Side-chain swaps in a minibinder against a DMP19 domain protein

The target is the DNA mimic protein DMP19 C-terminal domain-containing protein from Spirochaetales.

Target sequence: MNNLPKIKTEVIEKAKMSDDMWELLFLFIDEYVKMINSDENIIREFNPSQHTLLAFNYLYGQVCNGGFIQLIQNGYGAYIFSSPFAETVKLWGAEKTASIVKRAKPIYDKYKERLEAEVSMTDFSNLYSEITDFEPFEDEFYKIMDGDTKKINNYVLEHIHEFAEETL

Starting binder sequence: KPKLKGFSRIQLRSLAQTGVDLYRAGKRKIYKFYRVKGEEPIEIEIEAENPEEFAEKVLELMEEVFDEEAYERLKKAFEDVLKLKE

Predicted structure:
């Protein structure tokens, strides 16, 4: 596919053998980021699998660092909550992640305008004390996120052609 | 003051990537290290001419804040992220 990164088979096979399940995932994510850095518009050409893997990376990293408030403040809210992301990760077997995102979406919708506004450092910290509705879903995610990462890794392993074009 | 510890590779990679991305979008003369569960947010102000200088200044400030393991992971994360921008 024209928008799939071309990666040598031997590089992919080496990543598949790593005990770090993020090795294979970052192999693809890094290529997507390089493509976006070269041409911001290329992301509009990504297939649903590329979008979903990239989105999961943002979900995991941002929620682990600062919860859903940080995810949304950094501009990833719509990419997670207003896209097919939850439906797709459910089909991939990450059902608990999908459930968390679907149940958190009403909170995103309720606070979207406030959470997506550019804020000062003081206002940013105040969002956490004033908007606590995400906390139960963050606590759920911390418990299940690595288990669902394994399920996502398994899907990627079985569907390499959705994420990259193998060469040589 | 005790140095911060217990950051995963993914957490520090996300911090580095988000910082560089926000810098490129023109949103960052002020870089906020986001809340780490159980810790207060780390908030710093960075002025830089390019992403490499931005990363260097962040790392200088964080060397005294993060323990050695977290610092080395953050340094690696910036190295990886900066390679993606070239």
């Amino acid at each position: 596919m024209n928008n799939l990164p071309k990666i040598k088979t031997e590089v992919i096979e080496k990543a598949k053998m790593s005990d770090d399940m993020w090795e294979l995932l970052f192999l693809f994510i890094d290529e997507y980021v390089k493509m976006i850095n070269s041409d911001e518009n290329i992301i509009r050409e990504f297939n649903p699998s590329q979008h979903t893997l990239l989105a999961f990376n943002y979900l995991y990293g941002q929620v682990c660092n600062g919860g859903f408030i940080q995810l949304i403040q950094n501009g990833y809210g719509a990419y997670i909550f207003s896209s097919p992301f939850a439906e797709t990760v459910k089909l991939w077997g990450a059902e608990k992640t999908a459930s968390i995102v679907k149940r958190a979406k009403p909170i995103y919708d309720k606070y979207k305008e406030r959470l997506e506004a550019e804020v000062s450092m003081t206002d940013f910290s105040n969002l956490y004390s004033e908007i606590t509705d995400f906390e139960p879903f963050e606590d759920e995610f911390y418990k299940i996120m690595d288990g669902d990462t394994k399920k996502i890794n398994n899907y990627v392993l079985e569907h390499i052609h959705e994420f990259a074009e193998e060469t040589l | 003051k005790p140095k911060l510890k217990g950051f995963s590779r993914i957490q520090l990679r996300s911090l580095a990537q988000t910082g560089v991305d926000l810098y490129r979008a023109g949103k960052r003369k002020i870089y906020k290290f986001y809340r780490v569960k159980g810790e207060e947010p780390i908030e710093i102000e960075i002025e830089a001419e390019n992403p490499e200088e931005f990363a260097e200044k962040v790392l200088e400030l964080m060397e005294e804040v993060f323990d050695e393991e977290a610092y080395e992971r953050l340094k690696k994360a910036f190295e990886d992220v900066l390679k993606l921008k070239e």

All structures and binding outcomes described here come from computation, and none has been measured.

The first variant swaps binder Phe33 to Gln on the first strand, where the phenylalanine has no consistent contact with the target. Predicted affinity increases greatly, and this becomes the working design. Gln33 lies against target Phe124 and Tyr128 and makes a backbone hydrogen bond to target Gln70. Nearby, binder Lys27, Tyr31 and Arg35 gain contacts with target Glu118, Met121 and Asn65, respectively, which suggests that glutamine lets the whole strand settle onto the target.

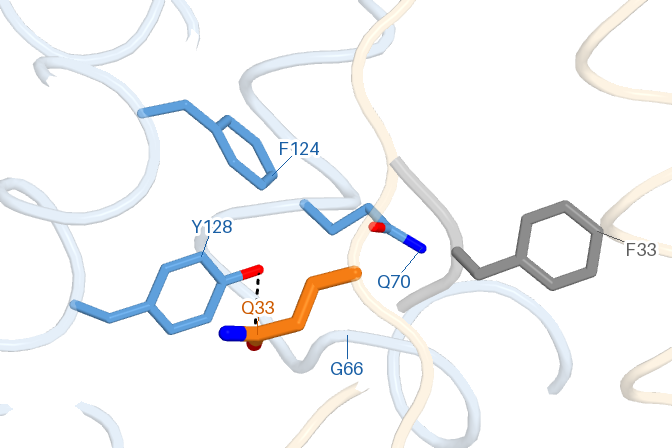
Binder Phe33 to Gln near target Gln70, Phe124 and Tyr128, with the old binder overlaid on the new pose, the old side chain gray, the new one orange and target residues blue. Only one of the repeated predictions is pictured each time, with dashes for its possible hydrogen bonds; the description keeps to bonds found in a majority of the models.

The second variant combines Gln11 to Leu and Gln17 to Ile in the binder's first helix. Gln11 hydrogen bonds with target Cys64 and Asn65, while Gln17 only grazes target Val33. The modelled interaction gets much weaker, and the binder can no longer be placed reliably. Leucine's lack of hydrogen-bonding side-chain atoms is a plausible cause, although either swap could contribute.

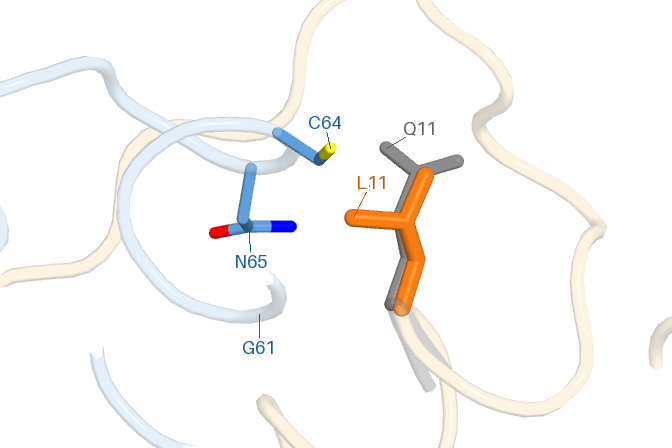
Binder Gln11 to Leu beside target Gly61, Cys64 and Asn65.

Binder Ala16 to Gly is paired with Leu84 to Arg. Ala16 has no stable target contact, whereas Leu84, in the third helix, rests on target Asp30, Val33 and Lys34. Predicted affinity decreases sharply. The binding arrangement is too uncertain for contacts to explain the loss. Glycine may destabilize the first helix, but this pair alone cannot assign the cause.

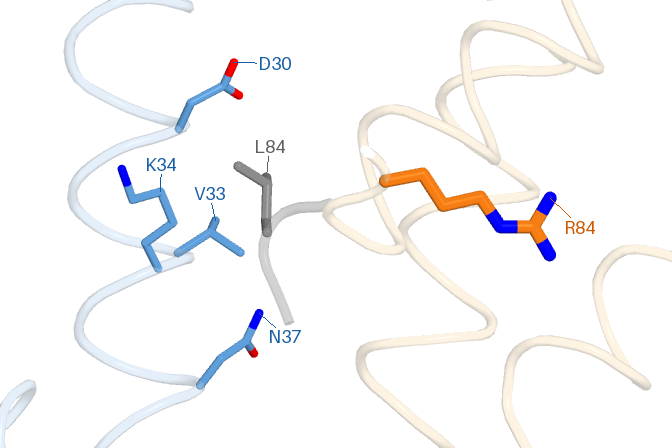
Binder Leu84 to Arg, overlaid on the earlier design's pose, with target Asp30, Val33, Lys34 and Asn37.

Arg35 to Asp alters a binder loop residue that forms a salt bridge with target Glu138, touches target Gly66 and shares a backbone hydrogen bond with target Asn65. The result is a far weaker modelled interaction. Asp35 keeps only a marginal contact with Asn65. A short, negative side chain probably suits this site poorly because it cannot pair with the glutamate and may repel it.

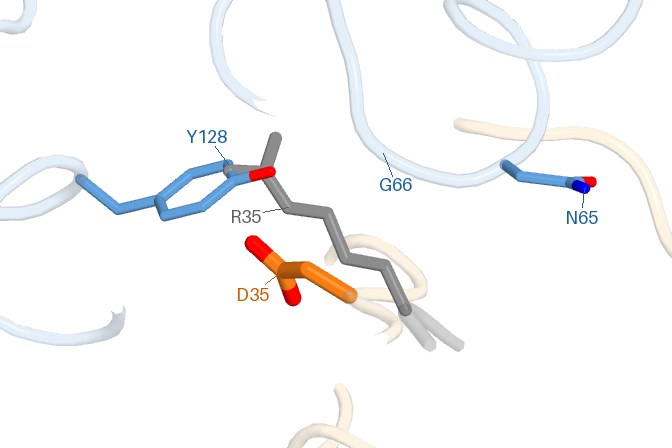
Binder Arg35 to Asp near target Asn65, Gly66 and Tyr128, with the old binder overlaid on the new pose.

On the binder's first strand, Lys32 to Gln replaces a residue that hydrogen bonds to target Asn74. The modelled interaction gets much stronger, and the swap joins Gln33 in the working design. Gln32 keeps the bond, while binder Asp21 gains packing against target Tyr76, and binder Tyr31 against target Val119. A neutral amide may be easier to bury here than a charge, although the residue's own contacts do not explain the gain.

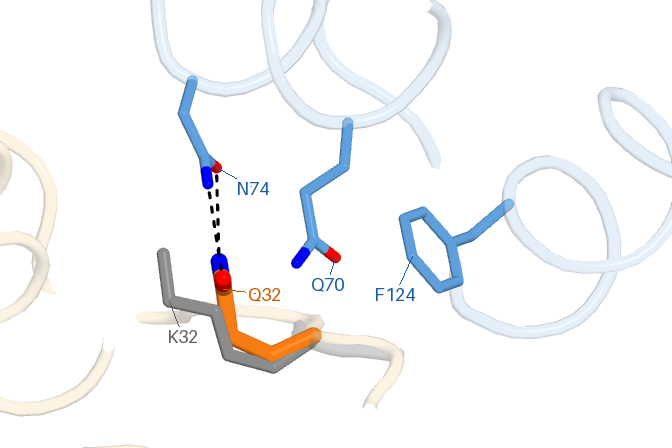
Binder Lys32 to Gln with target Gln70, Asn74 and Phe124.

Arg35 to Tyr returns to the binder loop, where the arginine now hydrogen bonds to target Tyr142 as well as pairing with target Glu138. Predicted affinity decreases. Tyr35 preserves the backbone bond and lies against target Asn65, Gly66 and Tyr142, but offers Glu138 a hydrogen bond in place of a salt bridge. Aromatic packing apparently does not make up for the missing positive charge.

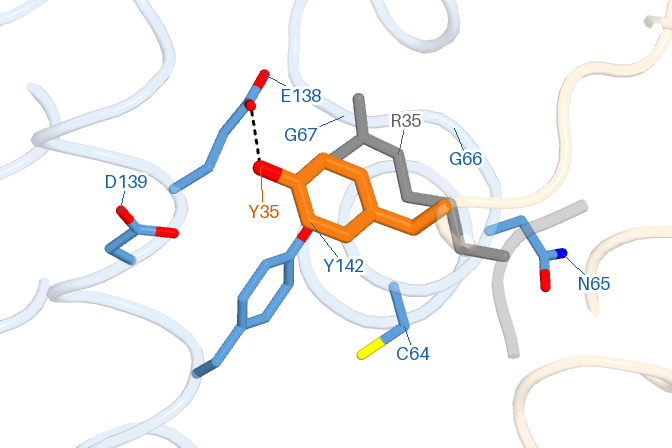
Binder Arg35 to Tyr among target Asn65, Gly66, Glu138 and Tyr142.

Gln33 to Ser shortens the binder side chain that rests on target Phe124 and Tyr128. A large decrease in predicted affinity follows. Ser33 adds a hydrogen bond to target Gln70 but no longer reaches Tyr128, and binder Arg35 loses its salt bridge. The length of glutamine seems to help both in covering the aromatic patch and in positioning the adjacent loop.

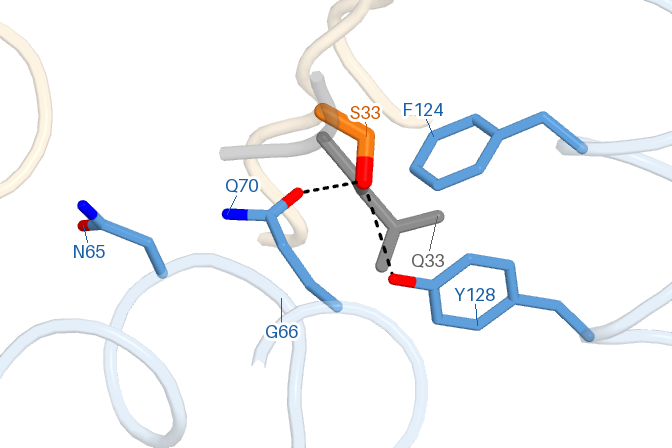
Binder Gln33 to Ser with target Gln70, Phe124 and Tyr128.

In the binder's first helix, Ile10 to Lys changes a residue nestled against target Trp22, Phe26 and Tyr60. The modelled interaction becomes far weaker. Lys10 touches the same rings and adds hydrogen bonding to target Asn57, but binder Ser14 and Asp21 lose their bonds to target Gln62 and Tyr76, respectively. A charge in this hydrophobic site is probably costly and may shift the helix.

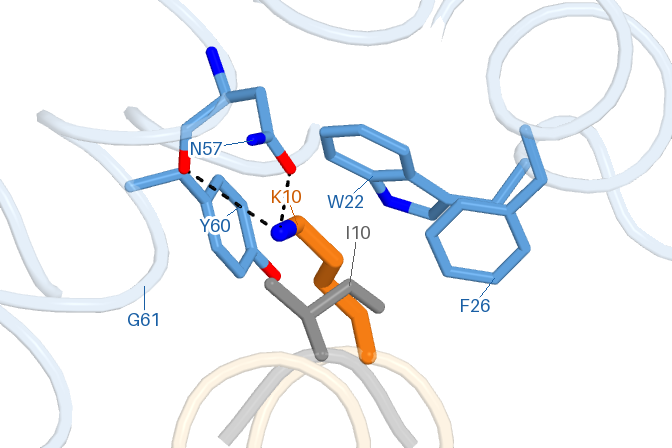
Binder Ile10 to Lys with target Trp22, Phe26, Asn57 and Tyr60.

Two adjacent binder swaps come together, Gln32 to Asn and Gln33 to Val. Gln32 bonds to target Asn74, and Gln33 covers target Phe124 and Tyr128. Predicted affinity falls steeply. Both replacements keep those partners, so local contacts explain little. Packing is lost elsewhere, at target Tyr76, Val119 and Met121, perhaps because the shorter side chains seat the binder differently.

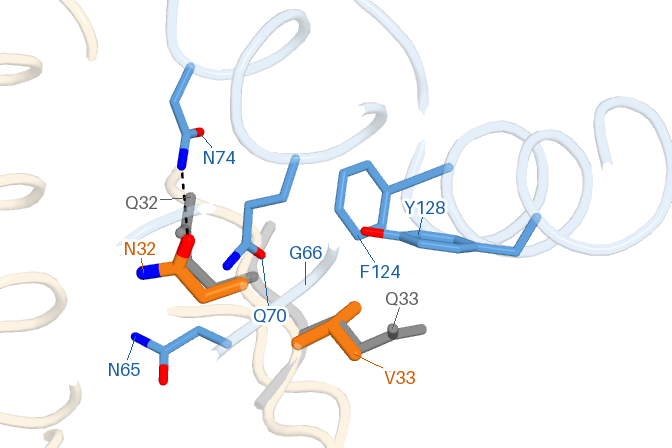
Binder Gln32 to Asn and Gln33 to Val with target Gln70, Asn74, Phe124 and Tyr128.

Arg24 to Met replaces a residue of the binder's first helix that hydrogen bonds to target Asn37. Predicted affinity is essentially unchanged, and the working design keeps arginine. Met24 leans on Asn37 without the bond. Binder Thr18 gains contacts while binder Arg9 and Asp21 lose some, and these shifts may cancel.

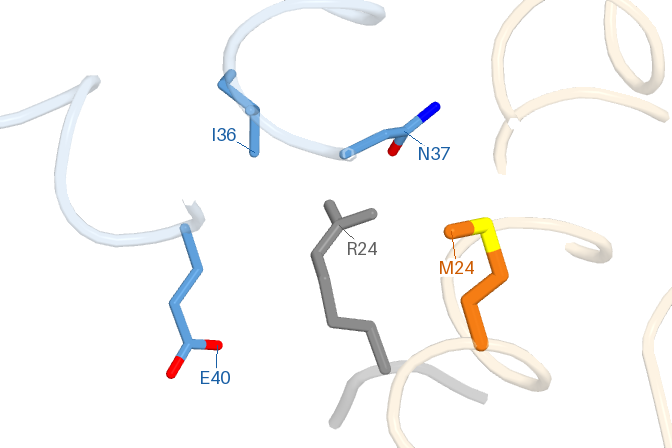
Binder Arg24 to Met beside target Ile36, Asn37 and Glu40.

Binder Gln33 to Tyr places a ring where the glutamine meets target Phe124 and Tyr128. The modelled interaction gets weaker. Tyr33 makes the same contacts, but binder Asp21 parts from target Tyr76 and binder Leu22 from target Asn74, even as binder Thr18 picks up both. Together with the original phenylalanine, this suggests that a ring is too bulky for the best fit here.

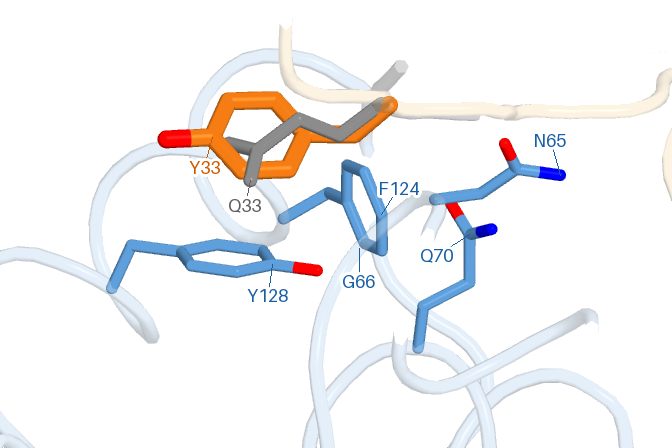
Binder Gln33 to Tyr with target Gln70, Phe124 and Tyr128.

The next variant carries binder Tyr31 to Phe and Leu84 to Arg. Tyr31 lies across target Val119, Ser120, Met121 and Phe124, and Leu84 across target Asp30, Val33 and Lys34. The modelled interaction stays about as strong, and neither swap is kept. Phe31 retains all its partners except Val119, while Arg84 moves to target Asn37. The ring at position 31 may matter more than its hydroxyl.

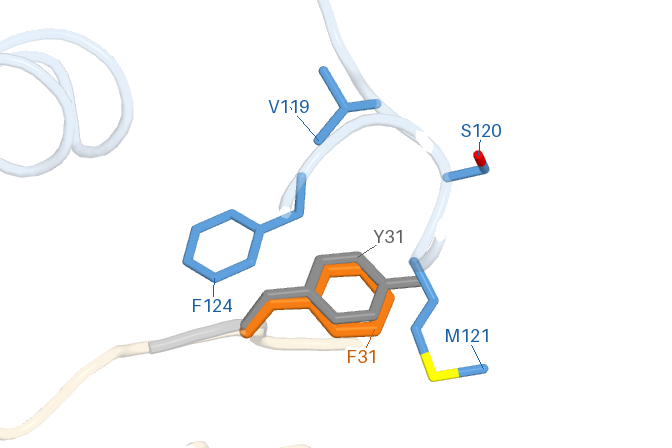
Binder Tyr31 to Phe with target Val119, Ser120, Met121 and Phe124.

Binder Arg9 to Ile is combined with Tyr34 to Arg. Arg9 forms salt bridges with target Asp20 and Glu23 and touches target Phe26, while Tyr34 sits against target Asn65. Predicted affinity decreases greatly. Ile9 has no persistent contact, and Arg34 only brushes target Asn65 and Gln70. The lost salt bridges are a likely contributor, though neither swap is tested alone.

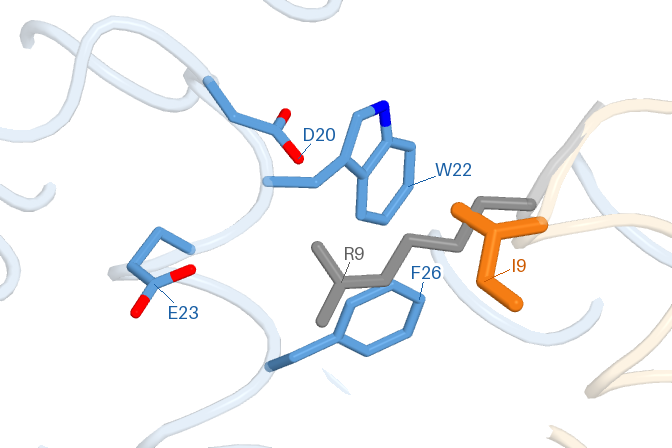
Binder Arg9 to Ile with target Asp20, Trp22, Glu23 and Phe26.

Ile10 to Ala and Arg35 to Gln alter two binder sites, the first facing target Trp22, Phe26 and Tyr60, the second bonded to target Glu138 and Tyr142. The modelled interaction is much weaker. Ala10 reaches only Trp22, and Gln35 contacts only target Asn65. Reduced hydrophobic packing and the lost charge pair could both be responsible.

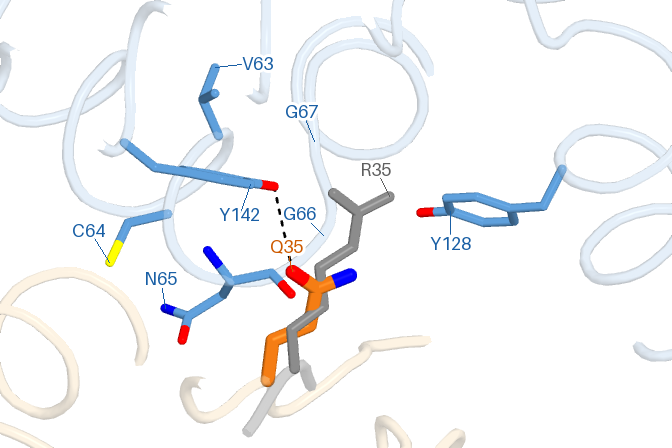
Binder Arg35 to Gln with target Asn65, Gly66 and Tyr142.

Binder Leu84 to Arg is then made alone, replacing the side chain that rests on target Asp30, Val33 and Lys34. Predicted affinity holds roughly level, and leucine stays. Arg84 trades those contacts for packing and a hydrogen bond at target Asn37. This tolerance suggests that the earlier loss with Ala16 to Gly arises from the glycine, by itself or in combination.

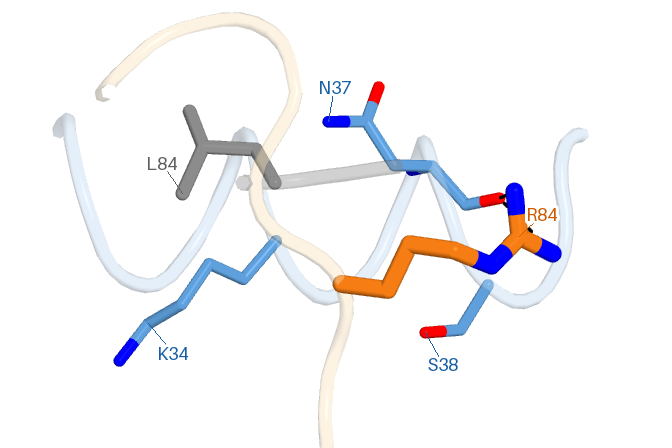
Binder Leu84 to Arg near target Lys34, Asn37 and Ser38, with the old binder overlaid on the new pose.

Gln11 to Met exchanges the binder amide that hydrogen bonds to target Asn65 and the backbone of target Cys64. Predicted affinity drops by a wide margin. Met11 merely touches Cys64, and bonds to target Asn74 and Tyr76 disappear elsewhere. Since methionine is similar to glutamine in size, the polar amide appears to be what this position needs, consistent with the leucine variant.

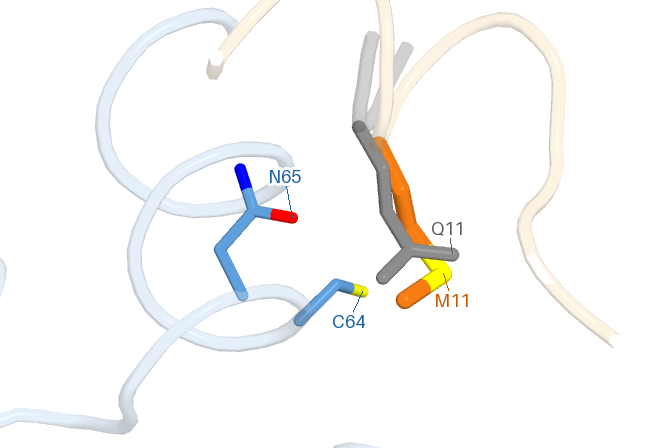
Binder Gln11 to Met beside target Cys64 and Asn65.

Binder Asp21 to Glu accompanies Arg35 to Gln. Asp21 hydrogen bonds to target Tyr76, and Arg35 engages target Asn65, Gly66, Glu138 and Tyr142. The modelled interaction weakens. Glu21 bonds to both target Tyr58 and Tyr76, but Gln35 keeps only the backbone bond to Asn65. The missing salt bridge fits the other results at position 35, although the effect of Glu21 cannot be separated.

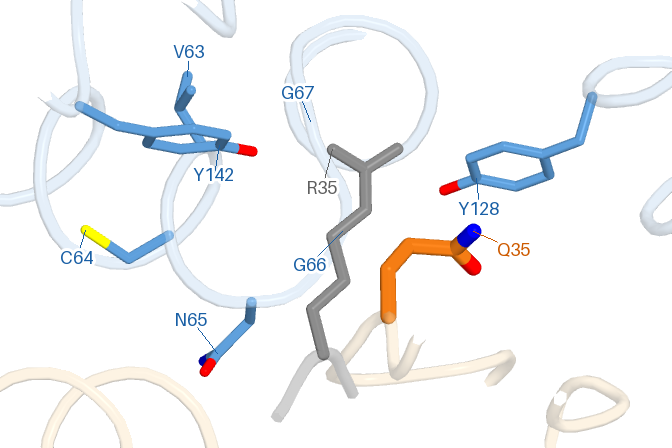
Binder Arg35 to Gln near target Asn65, Gly66, Tyr128 and Tyr142.

Binder Tyr34 to Phe is paired with Lys37 to Arg. Tyr34 sits against target Asn65, and Lys37, in a loop, has no regular partner. Predicted affinity increases, and both swaps enter the working design. Phe34 only skims Asn65 and Arg37 makes no lasting contact, so their own contacts do not explain the gain. A new hydrogen bond from binder Gln32 to target Gln70 hints at an indirect effect.

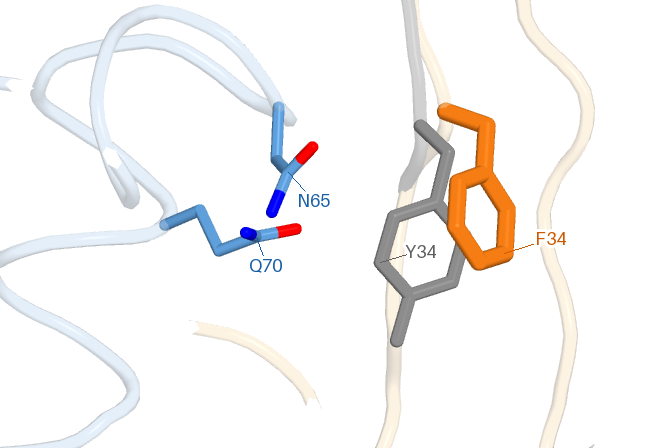
Binder Tyr34 to Phe with target Asn65 and Gln70.

The best design overall carries Lys32 to Gln, Phe33 to Gln, Tyr34 to Phe and Lys37 to Arg. Its interface is modelled with confidence, and its predicted affinity is far higher than that of the starting binder.

Final binder sequence: KPKLKGFSRIQLRSLAQTGVDLYRAGKRKIYQQFRVRGEEPIEIEIEAENPEEFAEKVLELMEEVFDEEAYERLKKAFEDVLKLKE

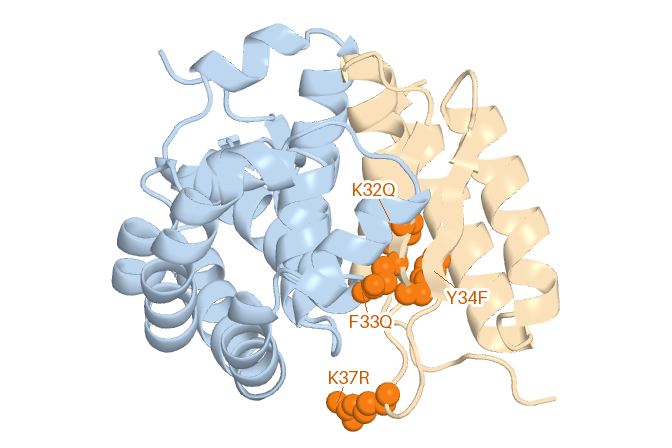
The final complex, with the target pale blue, the binder pale orange and side chains that differ from the start as orange spheres.

The predictions favor a binder that engages this target through its first helix, its first strand and the following loop. On the helix, they favor hydrophobic Ile10 against target Trp22, Phe26 and Tyr60, and the amide of Gln11 at target Cys64 and Asn65. Positive binder residues face acidic ones, with Arg9 at target Asp20 and Glu23 and the unvaried Arg13 at target Asp30. On the strand, the preferred pattern is a ring at 31 near target Met121, a neutral glutamine at 32, and a glutamine at 33 spanning target Phe124 and Tyr128. In the loop, binder Arg35 supplies the reach and charge to pair with target Glu138.

Binder positions 24 and 84 tolerate the alternatives tried. The predictions disfavor lysine at 10, a nonpolar side chain at 11, a small or aromatic one at 33, loss of the positive charge at 35, and probably glycine at 16. An added hydrogen bond does not ensure higher predicted affinity when contacts elsewhere are lost.